Biochemist: The target is KIF-binding protein from an unclassified Nostoc, possibly just one domain of it, and the site lies on its helices. The design is a 66-residue minibinder.

Target: MRTSYIEYATGMFLQSLEHCTEQAVNALDNIYLDPWTNCKWKTRLYKILVKTEEEVVKRLEDSKSNEENPQEVVKSLGDKLMKESRTYAYSTAFANPFTEAPYIKVQVETYYKLANILFLISTIDTENIINLGQ

Starting binder: MEAEIEAEADRLVRVAEVQTGHTAAAESGVITPEEFAALRAKHRPDIKELVTLRAKLELRRRERRQ

In silico complex, binder last:
């Protein structure tokens, strides 16, 4: 049951990460035509995505071997990603409005979407996972 | 995987060189071959890093589907 929830949460997060990746890449492509700047910001975006995937998946996997409440683990991961979103949003106040801020806002939105997916997953009761698997 | 990453990085570099006009500038003599190579060397590491990170996520997706 607890292991089933963690496997469900991991799968849902990774599927959402793939979708958010596509959305973020498309958003960067729609901002400017300069391919070198586009590549630089895509690289920064993918660094975020790779790091976030590793952290979330590892934290969820580690939670299988301890007595933590899995819904609380997922919520705390959401809180962490929301904090990252707020950090990047704050940094836009110090960013060049033409060359930096629009690209940083893609990073803000990406963290925001991923955090909200984790919050949504955290509202799913562990008992309901067995029924979803049917 | 390494060879695929290098090939894709080279492809994306060439696309960007055309789109920025660097290729046309080199062909017309506006920039020297040395200047063109320097522009490539400046930008290629960033593109290679991008391709590497994309490949890492794609490999993980393939492993999950198996």
């Amino acid at each position: 049951m607890r292991t089933s929830y963690i496997e469900y949460a991991t799968g849902m997060f990774l599927q959402s990460l793939e979708h958010c990746t596509e959305q973020a890449v498309n958003a960067l492509d729609n901002i400017y035509l300069d391919p070198w700047t586009n590549c630089k910001w895509k690289t920064r975006l993918y660094k975020i995505l790779v790091k976030t995937e590793e952290e979330v998946v590892k934290r969820l996997e580690d939670s299988k071997s301890n007595e933590e409440n899995p819904q609380e683990v997922v919520k705390s991961l959401g809180d962490k990603l929301m904090k990252e979103s707020r950090t990047y949003a704050y940094s836009t106040a110090f960013a060049n409005p033409f060359t930096e801020a629009p690209y940083i806002k893609v990073q803000v939105e990406t963290y925001y979407k991923l955090a909200n997916i984790l919050f949504l997953i955290s509202t799913i009761d562990t008992e309901n996972i067995i029924n979803l698997g049917q | 995987m390494e060879a695929e990453i290098e090939a894709e990085a080279d492809r994306l570099v060439r696309v960007a060189e055309v789109q920025t006009g660097h290729t046309a500038a080199a062909e017309s003599g506006v920039i020297t071959p040395e200047e063109f190579a320097a522009l490539r060397a400046k930008h290629r590491p960033d593109i290679k890093e991008l391709v590497t990170l994309r490949a890492k996520l794609e490999l993980r997706r393939r492993e999950r589907r198996q």

How do they meet?

Structural biologist: Every structure and binding outcome here is computed, not measured. Binder helices 1, 2 and 3 gather around target W36. Helix 3 then runs past target C39, T43 and Y46 toward the acidic E18, E53 and E54.

Biochemist: Could I to V at position 47 give the binder a tighter hold on the target?

Structural biologist: Yes, a tighter hold is predicted. Valine on helix 3 touches target W36 and C39, just as isoleucine does. It may fit more comfortably, though the contacts don't show why. This mutant becomes the baseline.

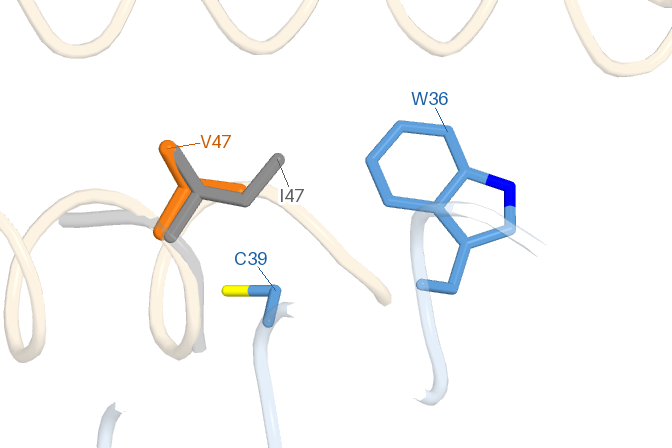
I to V at position 47, with the old side chain gray, the new one orange, and target W36 and C39 blue. Here and below, any dashes link polar atoms that lie close in one sampled model; the description keeps to bonds found in a majority of the models.

Biochemist: Do V to W at position 13 and A to V at position 16 disrupt association with the target?

Structural biologist: Yes, predicted association is severely disrupted. On helix 1, binder V13 only grazes target W36, while A16 rests against target P35 and W36. The mutant cannot be placed reliably, so crowding is only a guess. We keep the baseline.

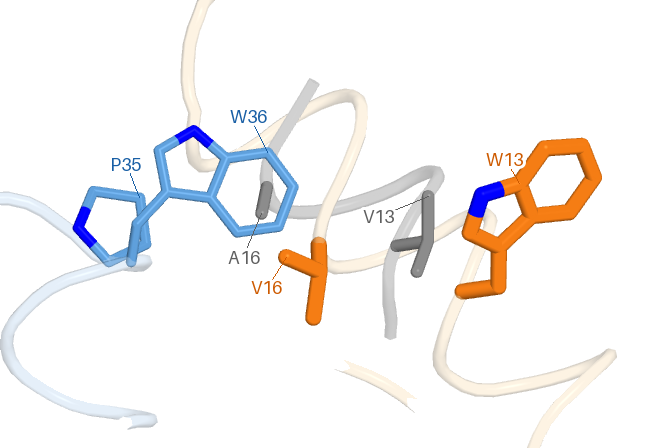
V to W at position 13 and A to V at position 16, laid onto the earlier pose beside target P35 and W36.

Biochemist: True or false: the mutant with E to Q at position 49 binds less tightly than the baseline.

Structural biologist: False; predicted binding is roughly equal. Glutamine on helix 3 still touches target T43 but, being neutral, loses the salt bridge to target K47. That bridge seems dispensable, though the baseline keeps E49.

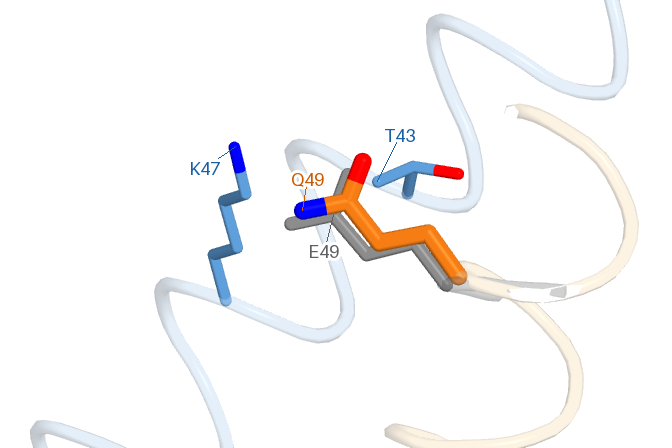
E to Q at position 49, with target T43 and K47.

Biochemist: With A to V at position 16 and L to S at position 53, does the mutant bind more tightly?

Structural biologist: No; modelled binding is far weaker, so neither stays. Binder V16 retains alanine's contacts, while the small, polar S53 on helix 3 reaches target Y46 but no longer K47. Lost hydrophobic packing could explain it, although valine may contribute.

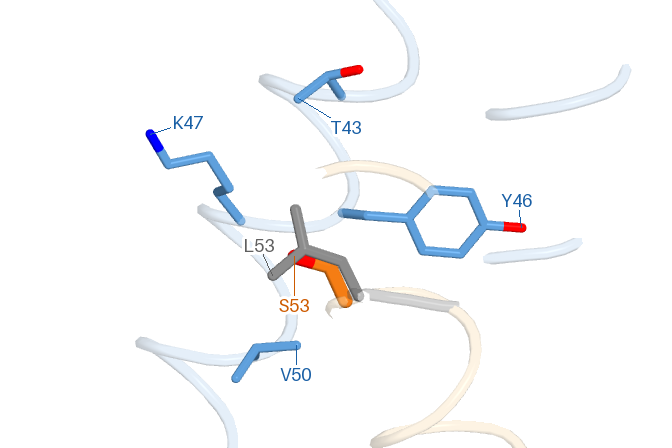
L to S at position 53, with target T43, Y46, K47 and V50.

Biochemist: Could A to L at position 16 with H to R at position 43 tighten the hold?

Structural biologist: No, the predicted hold stays similar, and the baseline stands. Binder L16 still lies against target P35 and W36, and R43 on helix 3 takes over histidine's contact with W36. Position 16 apparently has room for more than alanine.

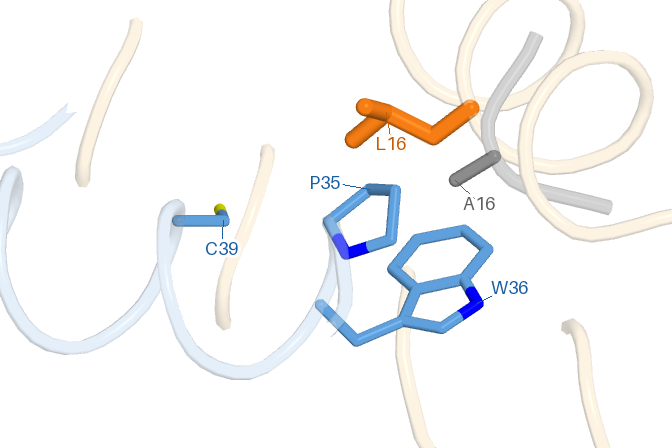
A to L at position 16, with target P35, W36 and C39.

Biochemist: Does R to W at position 54 disrupt association?

Structural biologist: Yes, association is predicted to suffer, so arginine stays. Either side chain meets target Y46 from helix 3, but binder L53 now touches target T43 and binder L57 loses target L49. The rigid indole may shift its neighbors' packing.

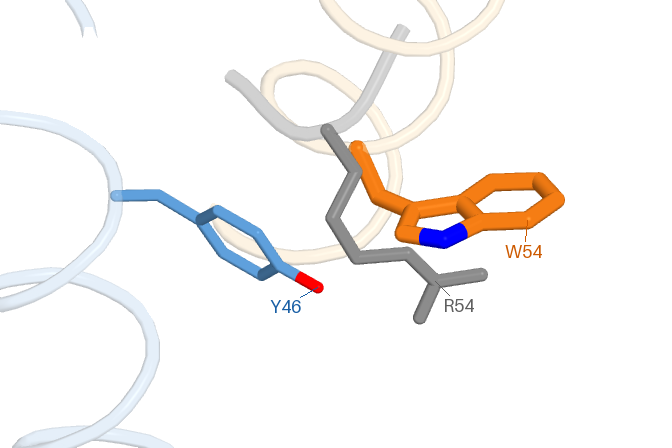
R to W at position 54, with target Y46.

Biochemist: True or false: A to Y at position 16 plus L to I at position 53 makes binding less tight.

Structural biologist: False; it is predicted to bind more tightly, and becomes the baseline. Binder Y16 offers target P35 and W36 an aromatic ring in place of a methyl, and I53 adds target V50 to Y46 and K47. Binder D46 gains target K40, while binder V47, K56 and L57 lose target C39, V50 and L49, respectively. Either substitution could supply the benefit.

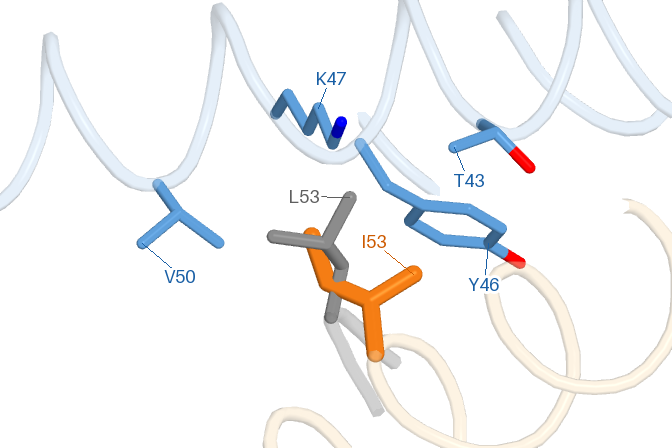
L to I at position 53, with target T43, Y46, K47 and V50.

Biochemist: Does the mutant with H to I at position 43 and R to N at position 61 bind more tightly than this baseline?

Structural biologist: No; computed binding is much weaker, and both are dropped. Binder I43 still meets target W36, but binder V47 loses it. Near the end of helix 3, N61 touches target E18 without arginine's salt bridge, and binder R64 switches its bridge from target E53 to E18. The damage could arise at either end.

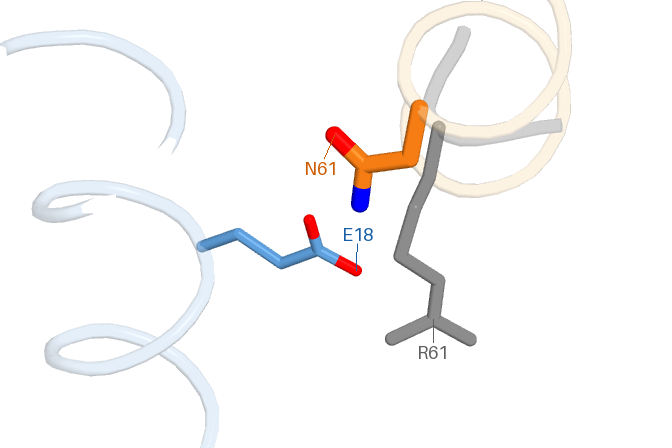
R to N at position 61, with target E18.

Biochemist: Could L to I at position 50 and R to E at position 61 give a tighter hold?

Structural biologist: No, a far looser hold is expected, so the baseline stays. Binder I50, midway along helix 3, preserves leucine's contacts with target C39, K42 and Y46. Binder E61 puts a negative charge beside target E18, replacing a salt bridge. Repulsion is plausible, though not isolated here.

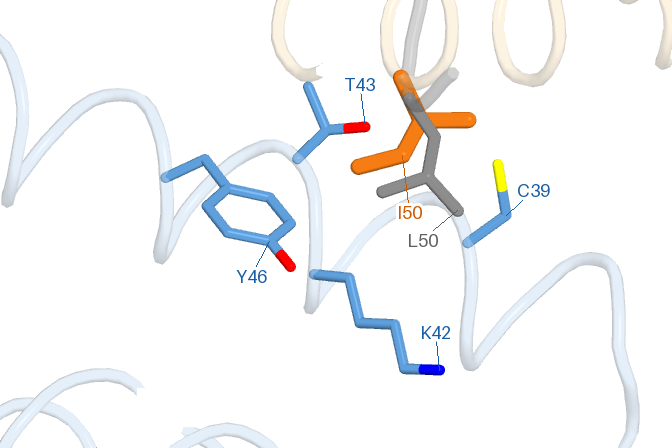
L to I at position 50, with target C39, K42, T43 and Y46.

Biochemist: Do T to L at position 20 and D to S at position 46 disrupt association?

Structural biologist: Yes, predicted association is badly disrupted, and neither is kept. On helix 1, L20 still touches target P35 and W36; on helix 3, S46 touches target K40 without aspartate's salt bridge. Binder H22 loses W36, while V47 regains target C39. Added bulk, lost charge pairing or both may be responsible.

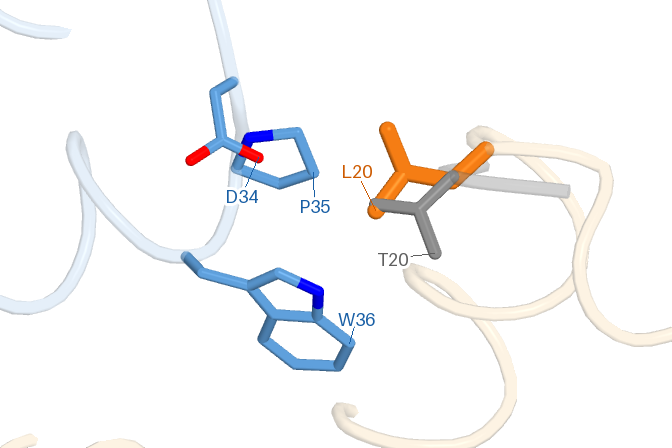
T to L at position 20, with target D34, P35 and W36.

Biochemist: True or false: V to D at position 47 weakens binding.

Structural biologist: True, it is predicted to bind far less tightly, so valine stays. Binder V47 sits against target W36, and the mutant has no dependable modelled position. Burying a carboxylate beside that ring probably costs too much.

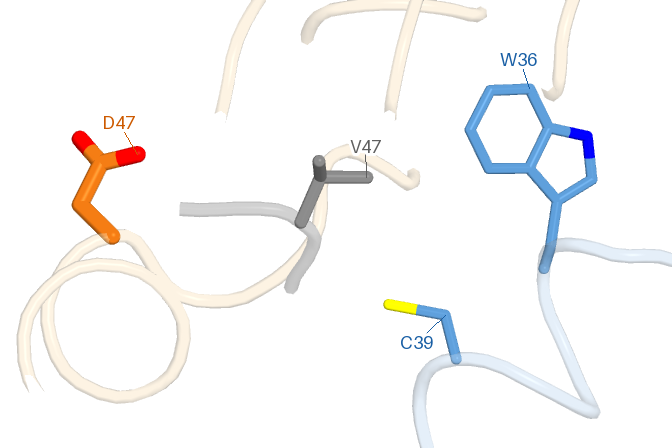
V to D at position 47, laid onto the earlier pose beside target W36 and C39.

Biochemist: Does R to A at position 60 make the binder bind more tightly?

Structural biologist: No, computed binding is essentially unchanged. Alanine gives up this helix 3 position's salt bridges to target E53 and E54 and makes no lasting contact, while binder V47 regains target C39. Those bridges may add little, perhaps because water competes for them. The baseline keeps R60.

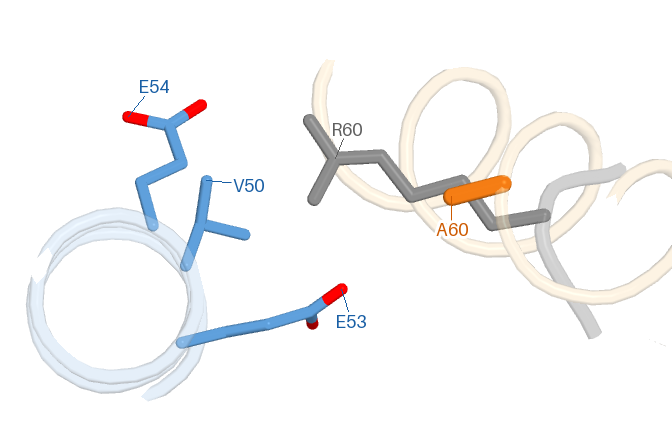
R to A at position 60, with target V50, E53 and E54.

Biochemist: Could H to I at position 22 tighten the hold?

Structural biologist: No, the modelled hold is similar, so histidine remains. Both side chains lean on target W36 from helix 2, suggesting that this contact doesn't need histidine's polar ring.

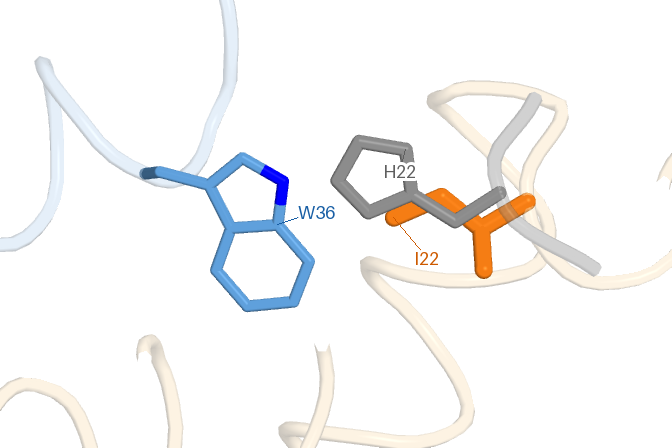
H to I at position 22, with target W36.

Biochemist: Does L to D at position 50 disrupt association?

Structural biologist: Yes, the predicted disruption is large, and leucine stays. Aspartate keeps target C39 and forms a salt bridge to K42, but gives up leucine's packing against K42 and Y46. Binder R54 leaves target Y46 and sits near the like-charged K42. Bridges from binder D46 to target K40 and binder R60 to target E54 also go. The new charge pair seems a poor trade for hydrophobic packing.

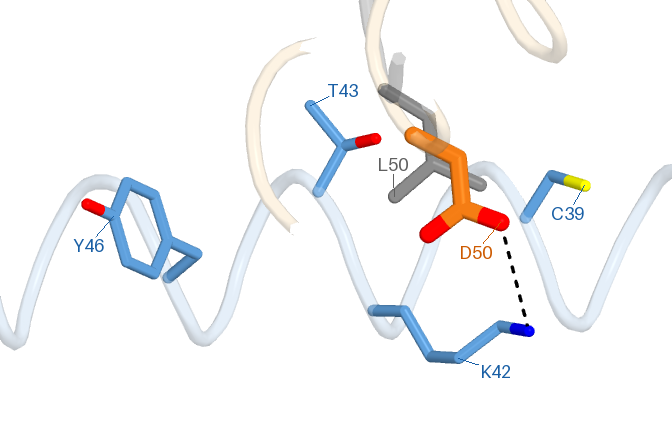
L to D at position 50, with target C39, K42, T43 and Y46.

Biochemist: True or false: the mutant with H to Y at position 22 binds less tightly.

Structural biologist: False; predicted binding is about equal, leaving the baseline unchanged. Tyrosine touches target W36 as histidine does, so the larger ring appears to fit without adding much.

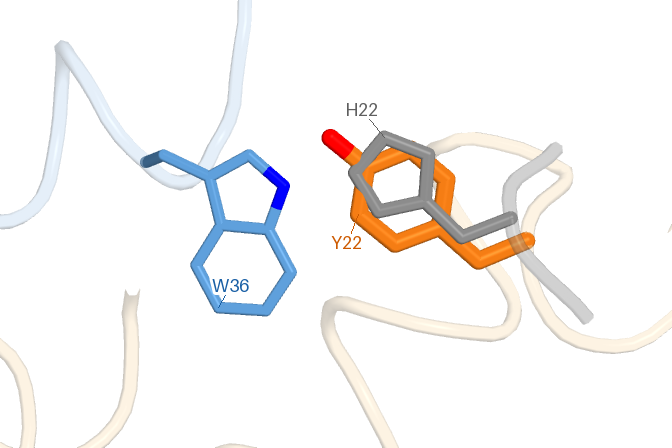
H to Y at position 22, with target W36.

Biochemist: With T to S at position 20 and L to R at position 57, does the mutant bind more tightly?

Structural biologist: Yes, it is predicted to bind more tightly, and both enter the baseline. The smaller binder S20 retains target P35 and W36, and binder Y16 now reaches target C39. On helix 3, R57 keeps target Y46 but loses V50. Removing threonine's methyl may let Y16 settle in, but neither substitution can be credited alone.

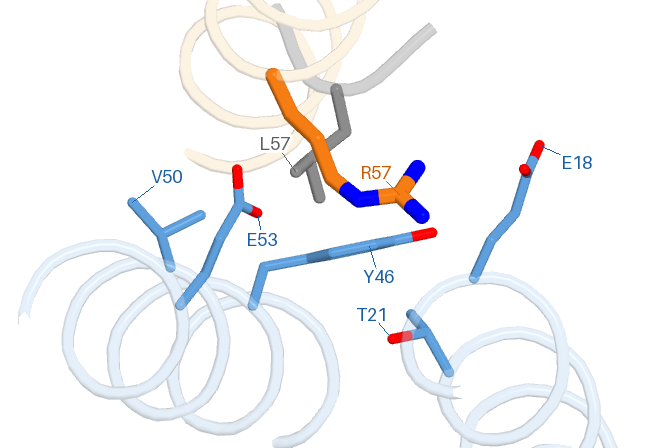
L to R at position 57, with target E18, T21, Y46, V50 and E53.

Biochemist: Could L to A at position 50 with R to H at position 64 give a tighter hold?

Structural biologist: No, the predicted hold is looser, so neither stays. Binder A50 merely brushes target C39 and T43, and binder R54 loses target Y46. At the end of helix 3, H64 keeps target L14, adds V57 and trades the salt bridge to E53 for a hydrogen bond. Binder R60 gains packing against target E53 and E54, while R61 bridges to E53 and loses packing against E18. Losing leucine's bulk may outweigh the gains.

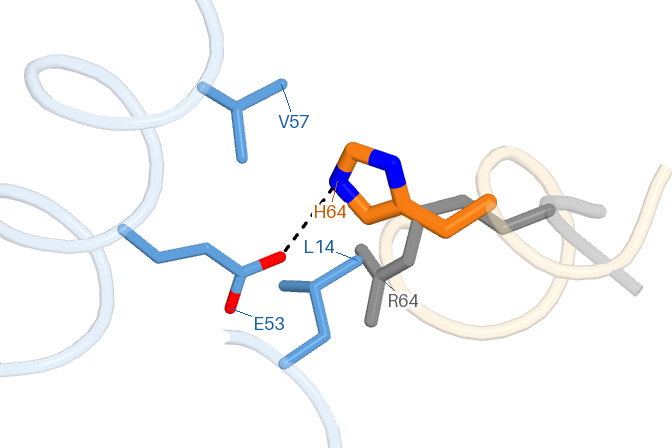
R to H at position 64, with target L14, E53 and V57.

Biochemist: Do R to A at position 54 and R to A at position 57 disrupt association?

Structural biologist: Yes, computed association is greatly disrupted, and the baseline stands. Both binder arginines lie against target Y46, and the mutant yields no trustworthy bound arrangement. Alanines probably cannot cover that ring, though lost charge may matter too.

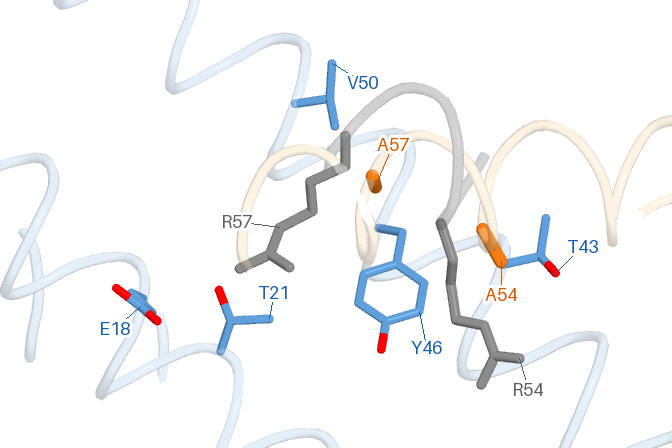
R to A at positions 54 and 57, laid onto the earlier pose beside target E18, T21, T43, Y46 and V50.

Biochemist: Which design ranks best overall?

Structural biologist: The one carrying A to Y at position 16, T to S at position 20, I to V at position 47, L to I at position 53 and L to R at position 57. Its predicted binding is far better than the starting design's, and its interface is modelled with confidence.

Final binder: MEAEIEAEADRLVRVYEVQSGHTAAAESGVITPEEFAALRAKHRPDVKELVTIRAKRELRRRERRQ

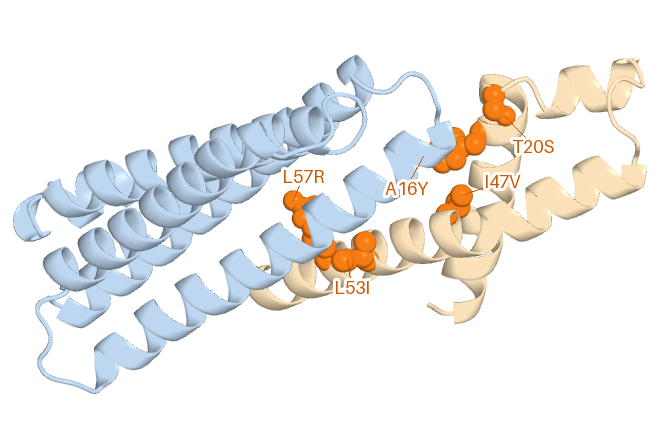
The final complex, with the target pale blue, the binder pale orange, and side chains that differ from the start as orange spheres.

Biochemist: So what does this target want from a binder?

Structural biologist: Around target P35 and W36, the predictions favor a compact hydrophobic valine at binder position 47, with an aromatic tyrosine at 16 and a small serine at 20. Around target Y46, they favor leucine at binder position 50, isoleucine at 53 and long arginines at 54 and 57. They also favor designs that keep binder D46 paired with target K40 and binder R61 with target E18. Of these positions, only 47, 50 and 54 are tested alone; the rest are inferred from paired substitutions.

Binder position 22 accepts histidine, isoleucine or tyrosine, and the salt bridges from either 49 or 60 can go at little predicted cost. The predictions argue against aspartate at 47 or 50 and tryptophan at 54. Less certainly, they disfavor tryptophan at 13, valine at 16, leucine at 20, shrinking 50 or 53, removing the positive charge at 61, and cutting both 54 and 57 back to alanine.